The target is a Dopa 4,5-dioxygenase family protein from Bacteriovoracales.

Target sequence: MNITVLDYHVHLYYDENSIEFAKDLAHRCKEKFPIEIWHFHEKFVGPHPMWSVQLSVQTADFGRVFEWITLNHKHLIVFTHPNTGDDLLDHTDHAIWLGKSLDLNIDIFKKA

Starting antibody Fv, numbered sequentially along each chain: VH: QVQLVQSGAEVKKPGASVKVSCKASGYTFILKNVSWVRQAPGQGLEWMGVIWRFGDTDYAQKLQGRVTMTTDTSTSTAYMELRSLRSDDTAVYYCARQKATSLDVWGQGTTVTVSS VL: DIQMTQSPSSLSASVGDRVTITCRASEDIYYYLSWYQQKPGKAPKLLIYAASKLATGVPSRFSGSGSGTDFTLTISSLQPEDFATYYCQQGSYLTTFGQGTKLEIK

A model of the two together, with the target as the first chain:
């Protein structure tokens, strides 16, 4: 099987008490690395069981970006996965968790 | 490469509903976040809402309760339905792909005219 | 909601002029500012994203600057095809457009 990683998605999880730290972390990351910061959700969206923001990271930058996030995420839960085009595998077998793991709503990926 | 092609012009009476379609084509094989933006004659751009990649939505406050945005991933098509139409809903309606926080690819627009 | 205010509302200029359009947000929007060009009867076209980054295929005479609440679009040497209406857009909390700036030939 030829599996191509198109980019990496790094999801910062937060709640009303930690959203400002998540925003600060994301913007500090963008100042150092050429990431894309997506929308800061204040509700549950897609498979995510907490409020979240997606950081999109090019494969070439992933090692440096993930190292920096690992050392700086403090109390945030971070869910990272490659984007291979297979949403189910990317959110299950390919999942990387910092802090602790959570149960994702993966049923949305099992329907065509 | 990526194109968004919208359905044709509509003429509606007050109180009716309209549903505009927006089909993605090109090398992109999944429709991502889609914003809808309208423009009344001679006016500026007004954001209506966004449907996020996995189906969740956020709507502009003034349209909350009258608008529904959906997608059909099997056809790479987004839909915007506006109900209880009024004459001030006369506008060109655009769909646009949202990449991160900007709207990088736009449909050609759909003119909706609401008149009695 | 975040309000976006553009200045000026309209502007007359000649080919070759340097043109500056400003956009002010009602609250801090960091770098989440985009600029769009729209010609009559056409859909808007993305020019600048993330306050200062050129979208693909946009000529280098276009530039964006600013962060926080004050942002500027500059056209360094106006060309005939640049006569259009320009909109700023914040993406910090959902989406809001400025009211637009119409750039006309003098």
């Amino acid at each position: 099987m030829n599996i191509t990683v198109l980019d990496y998605h790094v999801h910062l999880y937060y709640d009303e008490n930690s959203i400002e730290f998540a925003k600060d972390l994301a913007h500090r990351c963008k100042e150092k690395f050429p990431i894309e910061i997506w929308h800061f959700h204040e509700k549950f969206v897609g498979p995510h069981p907490m409020w979240s923001v997606q950081l999109s990271v090019q494969t070439a930058d992933f090692g440096r970006v993930f190292e920096w996030i690992t050392l700086n995420h403090k109390h945030l839960i971070v869910f990272t996965h490659p984007n291979t085009g297979d949403d189910l595998l990317d959110h299950t077998d390919h999942a990387i968790w910092l802090g602790k793991s959570l149960d994702l709503n993966i049923d949305i990926f099992k329907k065509a | 490469q990526v194109q968004l092609v919208q359905s044709g012009a509509e003429v509606k009476k007050p109180g009716a509903s309209v549903k505009v379609s927006c089909k993605a084509s090109g090398y992109t094989f999944i429709l991502k976040n889609v914003s809808w933006v309208r423009q009344a004659p001679g006016q500026g751009l007004e954001w209506m809402g966004v449907i996020w990649r996995f189906g969740d939505t956020d709507y502009a406050q003034k349209l909350q309760g009258r608008v529904t945005m959906t997608t059909d991933t099997s056809t790479s098509t987004a839909y915007m339905e506006l109900r209880s139409l009024r004459s001030d809903d006369t506008a060109v309606y655009y769909c646009a792909r949202q990449k991160a926080t900007s709207l990088d690819v736009w449909g050609q627009g759909t003119t909706v005219t609401v008149s009695s | 909601d975040i309000q976006m205010t553009q200045s000026p509302s309209s502007l007359s200029a000649s080919v070759g002029d340097r043109v500056t359009i400003t956009c002010r947000a009602s609250e801090d929007i960091y770098y989440y500012l985009s600029w769009y060009q729209q010609k009559p009867g056409k859909a808007p076209k993305l020019l600048i994203y993330a306050a200062s980054k050129l979208a693909t295929g946009v000529p280098s005479r276009f530039s964006g600057s600013g962060s926080g609440t004050d942002f500027t679009l500059t056209i360094s040497s106006l060309q005939p095809e640049d006569f259009a209406t320009y909109y700023c857009q914040q993406g910090s909390y959902l989406t809001t457009f400025g009211q637009g700036t119409k750039l006309e030939i003098k």

All structures and effects described here are computed, and none has been confirmed by experiment.

## Round 1: Heavy position 58

Heavy D58W is predicted to impair binding severely. Asp58, in CDR-H2, forms a salt bridge with Lys43 in a target loop, and with tryptophan the antibody cannot be placed reliably on the target. Losing the negative charge and adding a bulky ring could both contribute. The starting sequence remains the working design.

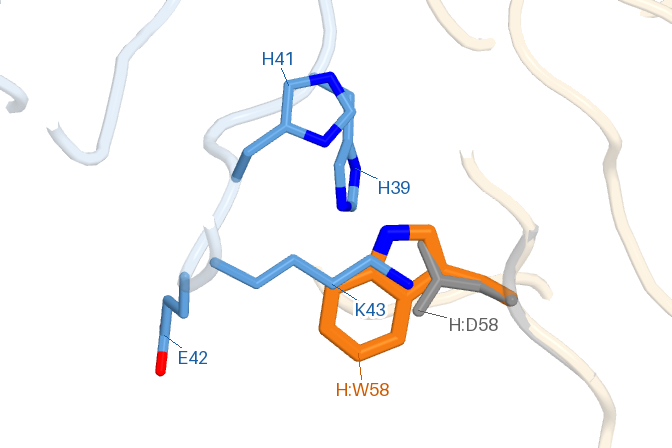
Heavy D58W, overlaid on the earlier pose near target His39, His41, Glu42 and Lys43, with the old side chain gray, the new one orange and target residues blue. The close-ups each come from a single predicted structure, whose polar contacts are dashed; a bond that most other predictions lack is treated as absent in the text.

## Round 2: Light position 32

With light Y32W, the modelled interface deteriorates sharply. Tyr32, in CDR-L1, hydrogen-bonds to His27 on a target helix and rests against both that residue and target Ile37. The variant yields no trustworthy binding geometry, perhaps because the larger indole cannot fit where the phenol does. Tyrosine stays.

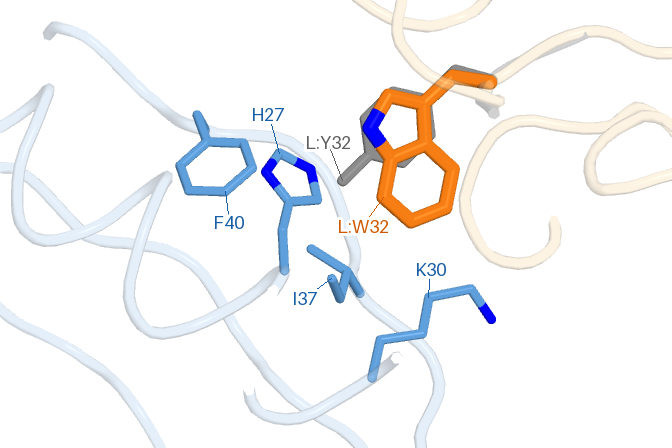
Light Y32W, overlaid on the earlier pose beside target His27, Lys30, Ile37 and Phe40.

## Round 3: Light position 30

Predicted affinity decreases steeply with light Y30N. Tyr30, also in CDR-L1, lies against target His27, and a small, polar asparagine probably cannot replace its broad surface. The variant's placement is too uncertain to confirm this, and the mutation is dropped.

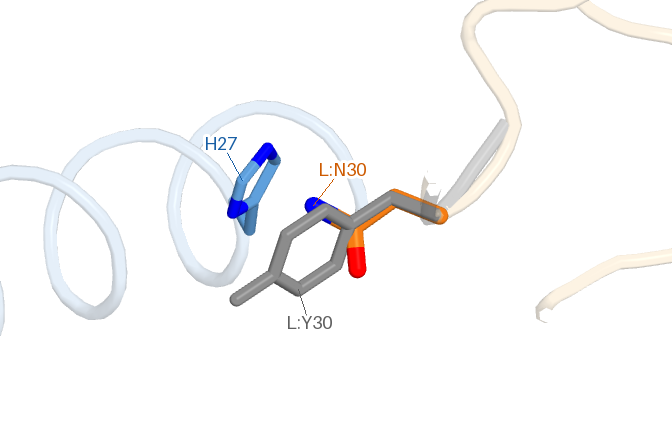
Light Y30N, overlaid on the earlier pose next to target His27.

## Round 4: Light position 95

Light T95P improves the modelled interface greatly. Neither threonine nor proline makes a lasting contact with the target from this CDR-L3 position, so contacts do not explain the gain. Proline restricts the backbone and may hold the loop in a favorable shape. The mutation enters the working design.

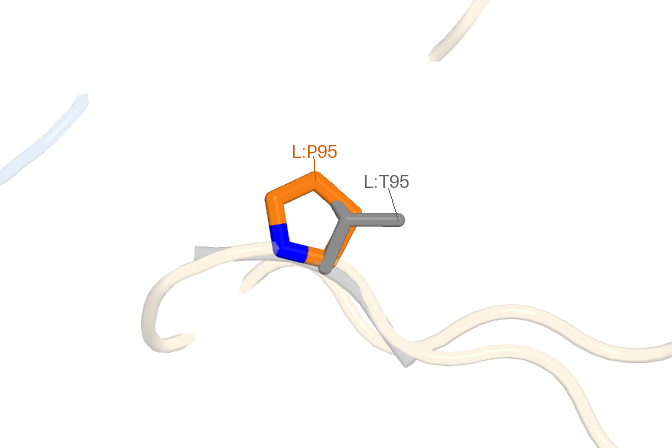
Light T95P, with no target residue close enough to be drawn.

## Round 5: Heavy positions 58 and 101

Together, heavy D58N and T101I are predicted to impair binding severely. Asp58 pairs with target Lys43, while Thr101, in CDR-H3, only grazes target Ile37. The variant has no reliable docked arrangement. Asparagine keeps aspartate's size without its charge, which makes the salt bridge a suspect, but isoleucine may share the blame. Neither is kept.

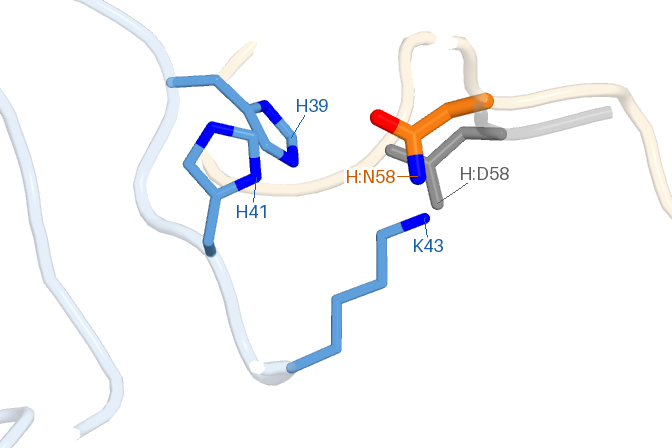
Heavy D58N near target His39, His41 and Lys43.

## Round 6: Heavy position 56

Heavy D56W brings a large decrease in predicted affinity. Asp56, in CDR-H2, sits against target Val45 and hydrogen-bonds to the backbone of target Gly46. Tryptophan leaves the binding mode uncertain, plausibly because its ring cannot reproduce the hold of a short carboxylate on this loop. The working design keeps aspartate.

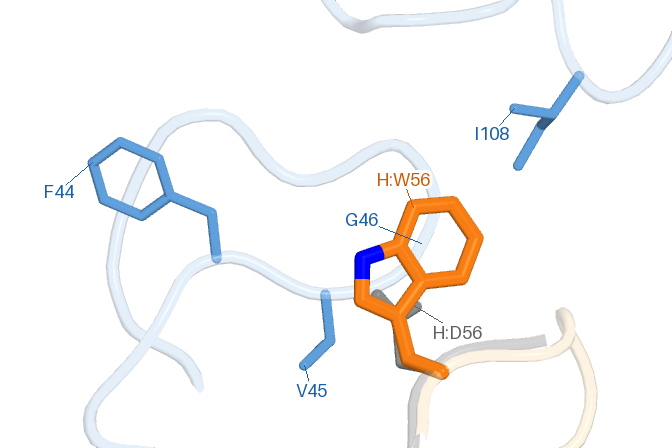
Heavy D56W beside target Phe44, Val45, Gly46 and Ile108.

## Round 7: Heavy position 101 and light position 32

The modelled interface deteriorates badly when heavy T101S is combined with light Y32L. Heavy Ser101 brushes target Ile37 just as threonine does. Light Leu32 still touches target His27 but loses tyrosine's hydrogen bond to it and the contact with Ile37, while light Tyr30 picks up target Lys23. Leucine's lack of a polar group is a likely cause, although the two mutations are not separated. Both are discarded.

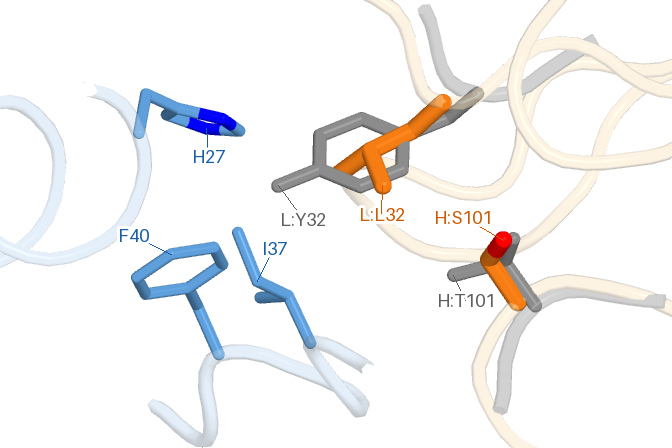
Light Y32L and heavy T101S with target His27, Ile37 and Phe40.

## Round 8: Heavy position 33

Predicted affinity increases with heavy N33E. In CDR-H1, glutamate lies against target Trp38 as asparagine does, and elsewhere heavy Arg53 loses its salt bridge with target Asp87. These contacts do not account for the gain, though they suggest that this bridge is dispensable. Heavy Glu33 joins light Pro95 in the working design.

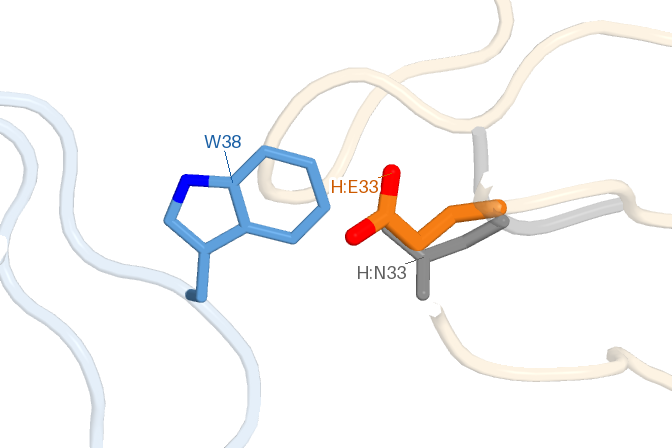
Heavy N33E next to target Trp38.

## Round 9: Heavy position 101

Heavy T101V leaves predicted affinity essentially unchanged. Swapping a hydroxyl for a methyl turns a marginal touch on target Ile37 into contact with target Trp38, while light Tyr93 loses contact with target His39. The gain and loss may cancel, and threonine is retained.

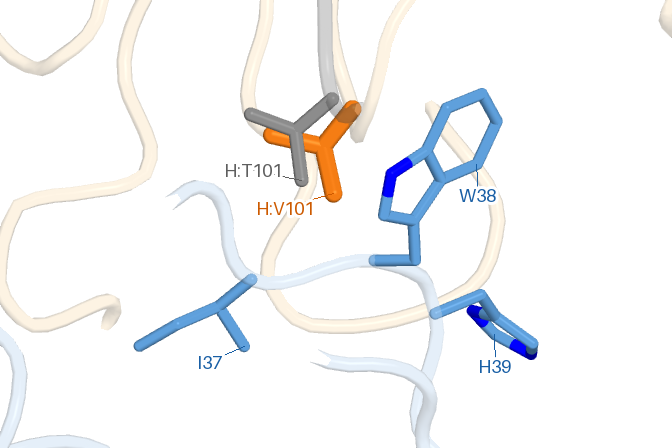
Heavy T101V near target Ile37, Trp38 and His39.

## Round 10: Heavy position 56

Heavy D56S is predicted to impair binding. Serine preserves the contact with target Val45 but not the hydrogen bond to the Gly46 backbone. Since a small polar residue also falls short, bulk alone seems not to be the problem here, and aspartate's hydrogen bond probably matters. Serine is set aside.

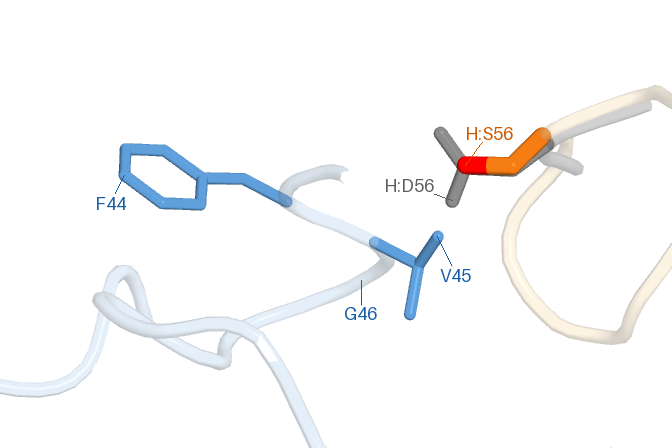
Heavy D56S beside target Phe44, Val45 and Gly46.

## Round 11: Heavy position 52

Under heavy W52I, the modelled interface deteriorates markedly. Trp52, in CDR-H2, spans target Trp38, His39 and His41, whereas isoleucine contacts target Val45 instead. Heavy Phe54 also loses contact with target Asp87, and heavy Lys99 its salt bridge with target Glu36.

In exchange, heavy Arg53 regains its bridge to Asp87 and heavy Gln98 hydrogen-bonds to His39, but these do not compensate. A broad, flat indole appears to suit the target's cluster of rings much better than a branched aliphatic group. Tryptophan stays.

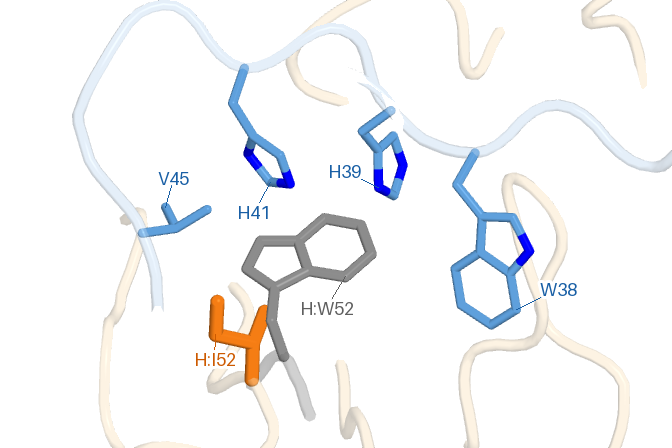
Heavy W52I among target Trp38, His39, His41 and Val45.

## Round 12: Light positions 31 and 32

Light Y31I with light Y32E is predicted to improve binding. Light Tyr31 only skims target Glu31, while its replacement, isoleucine, rests against target Lys30. Light Glu32 gives up tyrosine's hydrogen bond to target His27 and its contact with target Ile37, but stays against His27 and forms a salt bridge with Lys30. Elsewhere, heavy Ala100 gains contact with target Glu36, and light Tyr93 leaves target His39.

Lysine offers both a hydrocarbon stem and a charged tip, so a hydrophobic residue beside an acid is a plausible match. Neither mutation can be credited alone, and both pass into the working design.

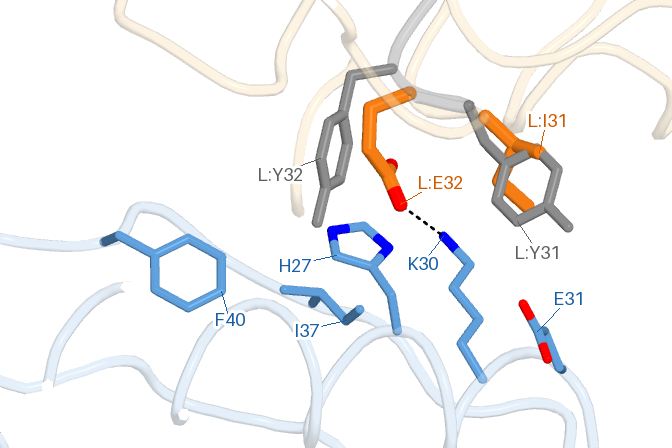
Light Y32E and Y31I with target His27, Lys30, Glu31, Ile37 and Phe40.

## Round 13: Light positions 30 and 94

Predicted affinity decreases with the light-chain pair Y30I and L94D. Ile30 maintains contact with target His27, but Asp94, in CDR-L3, loses leucine's contact with target His39. Heavy Ala100 lets go of target Glu36, while heavy Trp52 gains contact with target Trp38 and light Glu32 a hydrogen bond to His27. Losing the nonpolar contact at light position 94 may be the cost, though the smaller side chain at 30 could also matter. The pair is not adopted.

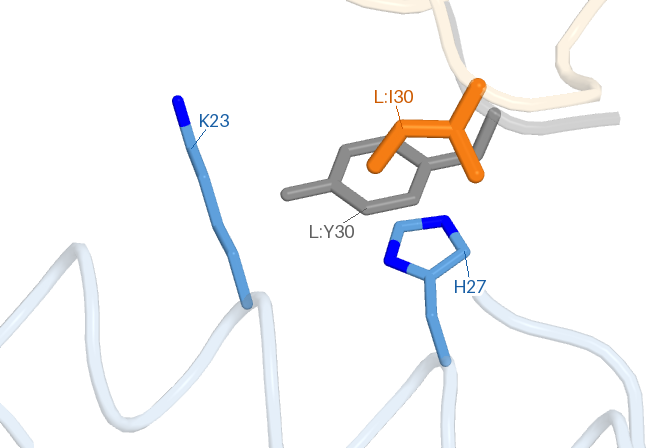
Light Y30I near target Lys23 and His27.

## Round 14: Heavy position 56

The modelled interface deteriorates with heavy D56H. Histidine, like serine, keeps the contact with target Val45 and loses the hydrogen bond to the Gly46 backbone. Heavy Phe54 also slips away from target Asp87. The ability to form hydrogen bonds in general seems insufficient without aspartate's reach and geometry, and the working design is unchanged.

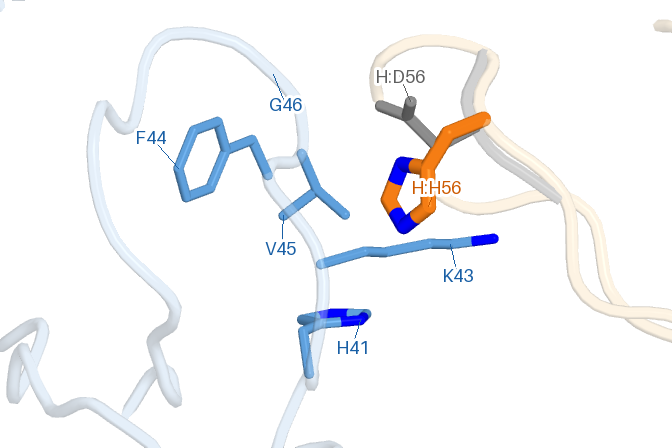
Heavy D56H near target His41, Lys43, Phe44, Val45 and Gly46.

## Round 15: Heavy position 101 and light position 32

Combining heavy T101Q and light E32D makes no appreciable difference to predicted affinity. The longer heavy Gln101 settles against target Ile37 and hydrogen-bonds to the backbone of target Trp38. The shorter light Asp32 loses the salt bridge with target Lys30 but stays against target His27 and adds a hydrogen bond to it. The effects may offset each other, or both may be small. Neither mutation is carried forward.

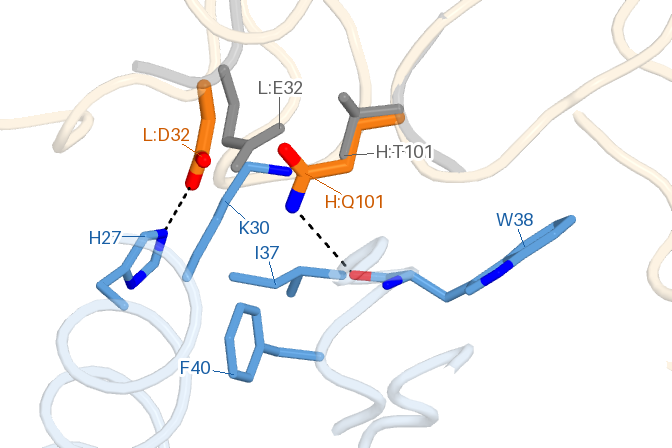
Light E32D and heavy T101Q with target His27, Lys30, Ile37, Trp38 and Phe40.

## Round 16: Heavy positions 53 and 56

Heavy R53L plus D56L is predicted to impair binding heavily. In CDR-H2, Arg53 has only glancing contact with target His9 and Gln54, and Leu53 has equally little with target Val45. Leu56 touches target His41, Lys43 and Val45 but cannot hydrogen-bond to Gly46, and heavy Phe54 again loses target Asp87. The result fits the earlier losses at position 56, although removing arginine may add to it. Both are dropped.

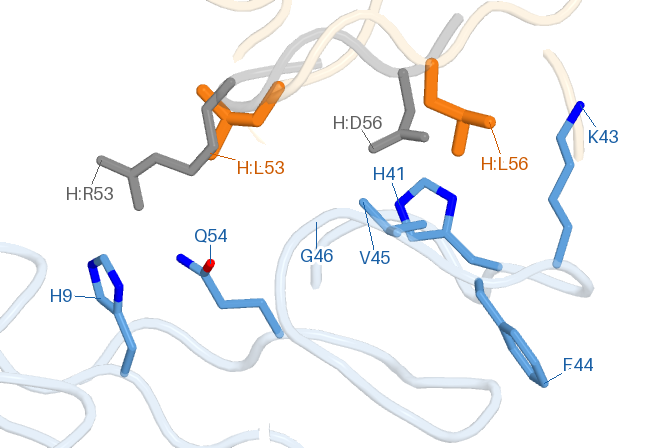
Heavy D56L and R53L with target His9, His41, Lys43, Phe44, Val45, Gly46 and Gln54.

## Round 17: Light position 30

With light Y30F, the modelled interface holds about level. Phenylalanine keeps the contact with target His27 and adds target Lys30 and Glu31, without a net benefit. Set beside the asparagine result, this suggests that the ring matters more than its hydroxyl. The working design retains tyrosine.

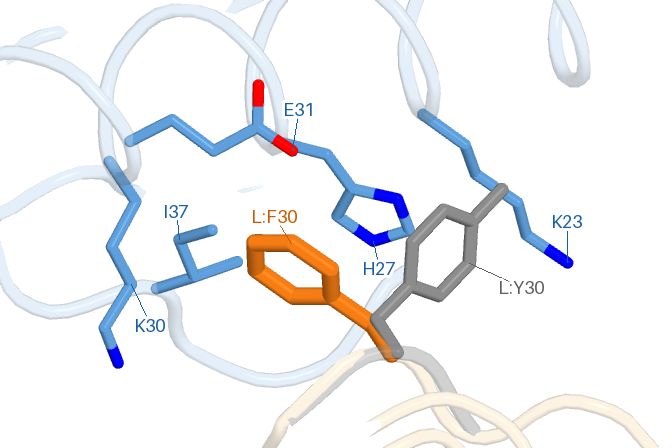
Light Y30F beside target Lys23, His27, Lys30, Glu31 and Ile37.

## Round 18: Heavy positions 56 and 101

Predicted affinity decreases sharply with heavy D56W and T101V. Trp56 now contacts target Val45, Gly46 and Ile108, and hydrogen-bonds to the backbone of target Phe44 instead of Gly46. Val101 trades a faint touch on target Ile37 for contact with target Trp38. Meanwhile, heavy Ala100 loses target Glu36, and light Glu32 its salt bridge with target Lys30.

In earlier designs, valine alone is neutral and tryptophan alone is very costly, so tryptophan is the likelier cause despite its extra contacts. Neither is kept.

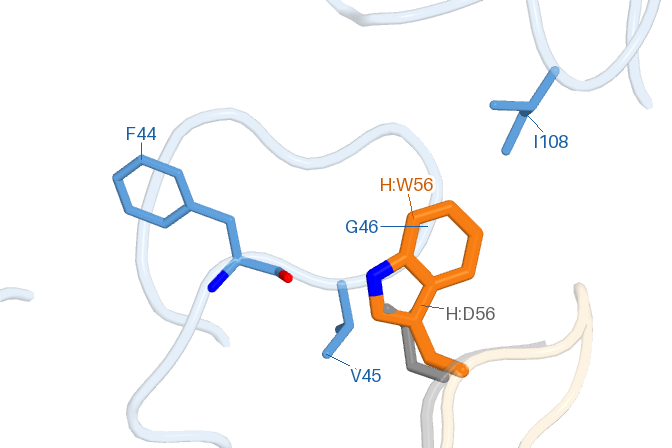
Heavy D56W near target Phe44, Val45, Gly46 and Ile108.

## The final design

The best design overall is the working design from round 12, which carries heavy N33E and light Y31I, Y32E and T95P. Its predicted affinity is far higher than that of the starting antibody, and its interface is modelled with confidence.

Final sequence: VH: QVQLVQSGAEVKKPGASVKVSCKASGYTFILKEVSWVRQAPGQGLEWMGVIWRFGDTDYAQKLQGRVTMTTDTSTSTAYMELRSLRSDDTAVYYCARQKATSLDVWGQGTTVTVSS VL: DIQMTQSPSSLSASVGDRVTITCRASEDIYIELSWYQQKPGKAPKLLIYAASKLATGVPSRFSGSGSGTDFTLTISSLQPEDFATYYCQQGSYLPTFGQGTKLEIK

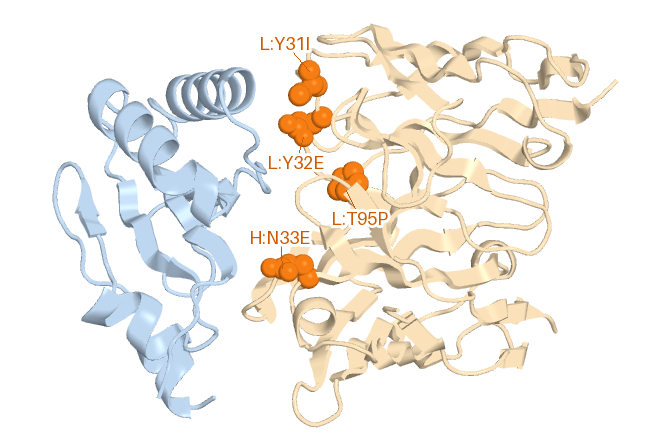
The whole final complex, with the target pale blue, the antibody pale orange and the side chains that differ from the start as orange spheres.

## What the predictions favor

Along the target loop from Glu36 to Pro47, the predictions favor a precisely fitted CDR-H2. This means a broad aromatic at heavy 52 against target His39 and His41, aspartate at heavy 56 for the target Gly46 backbone, and an acid at heavy 58 for target Lys43.

Other contacts in the final model are never tested by mutation. Heavy Phe54 meets target Gly46, Pro47, Asp87, Ile108 and Phe109, and the heavy Thr57 backbone hydrogen-bonds to target Lys43. Heavy Lys99 pairs with target Glu36, and heavy Ala100 touches target Glu36 and Trp38.

At the target helix bearing His27 and Lys30, the predictions favor an aromatic ring at light 30 and the combination of isoleucine at light 31 with glutamate at light 32. They also favor proline at light 95 and glutamate at heavy 33, for reasons the contacts do not reveal, and more tentatively leucine at light 94 against target His39. Heavy 101 appears tolerant of modest changes, with no demonstrated gain.

The changes to avoid are replacing heavy Asp56, shrinking heavy Trp52, putting a small polar residue at light 30, and introducing tryptophan at heavy 58 or light 32. Extra contacts tend not to raise predicted affinity here when they come at the expense of a well-placed hydrogen bond or salt bridge.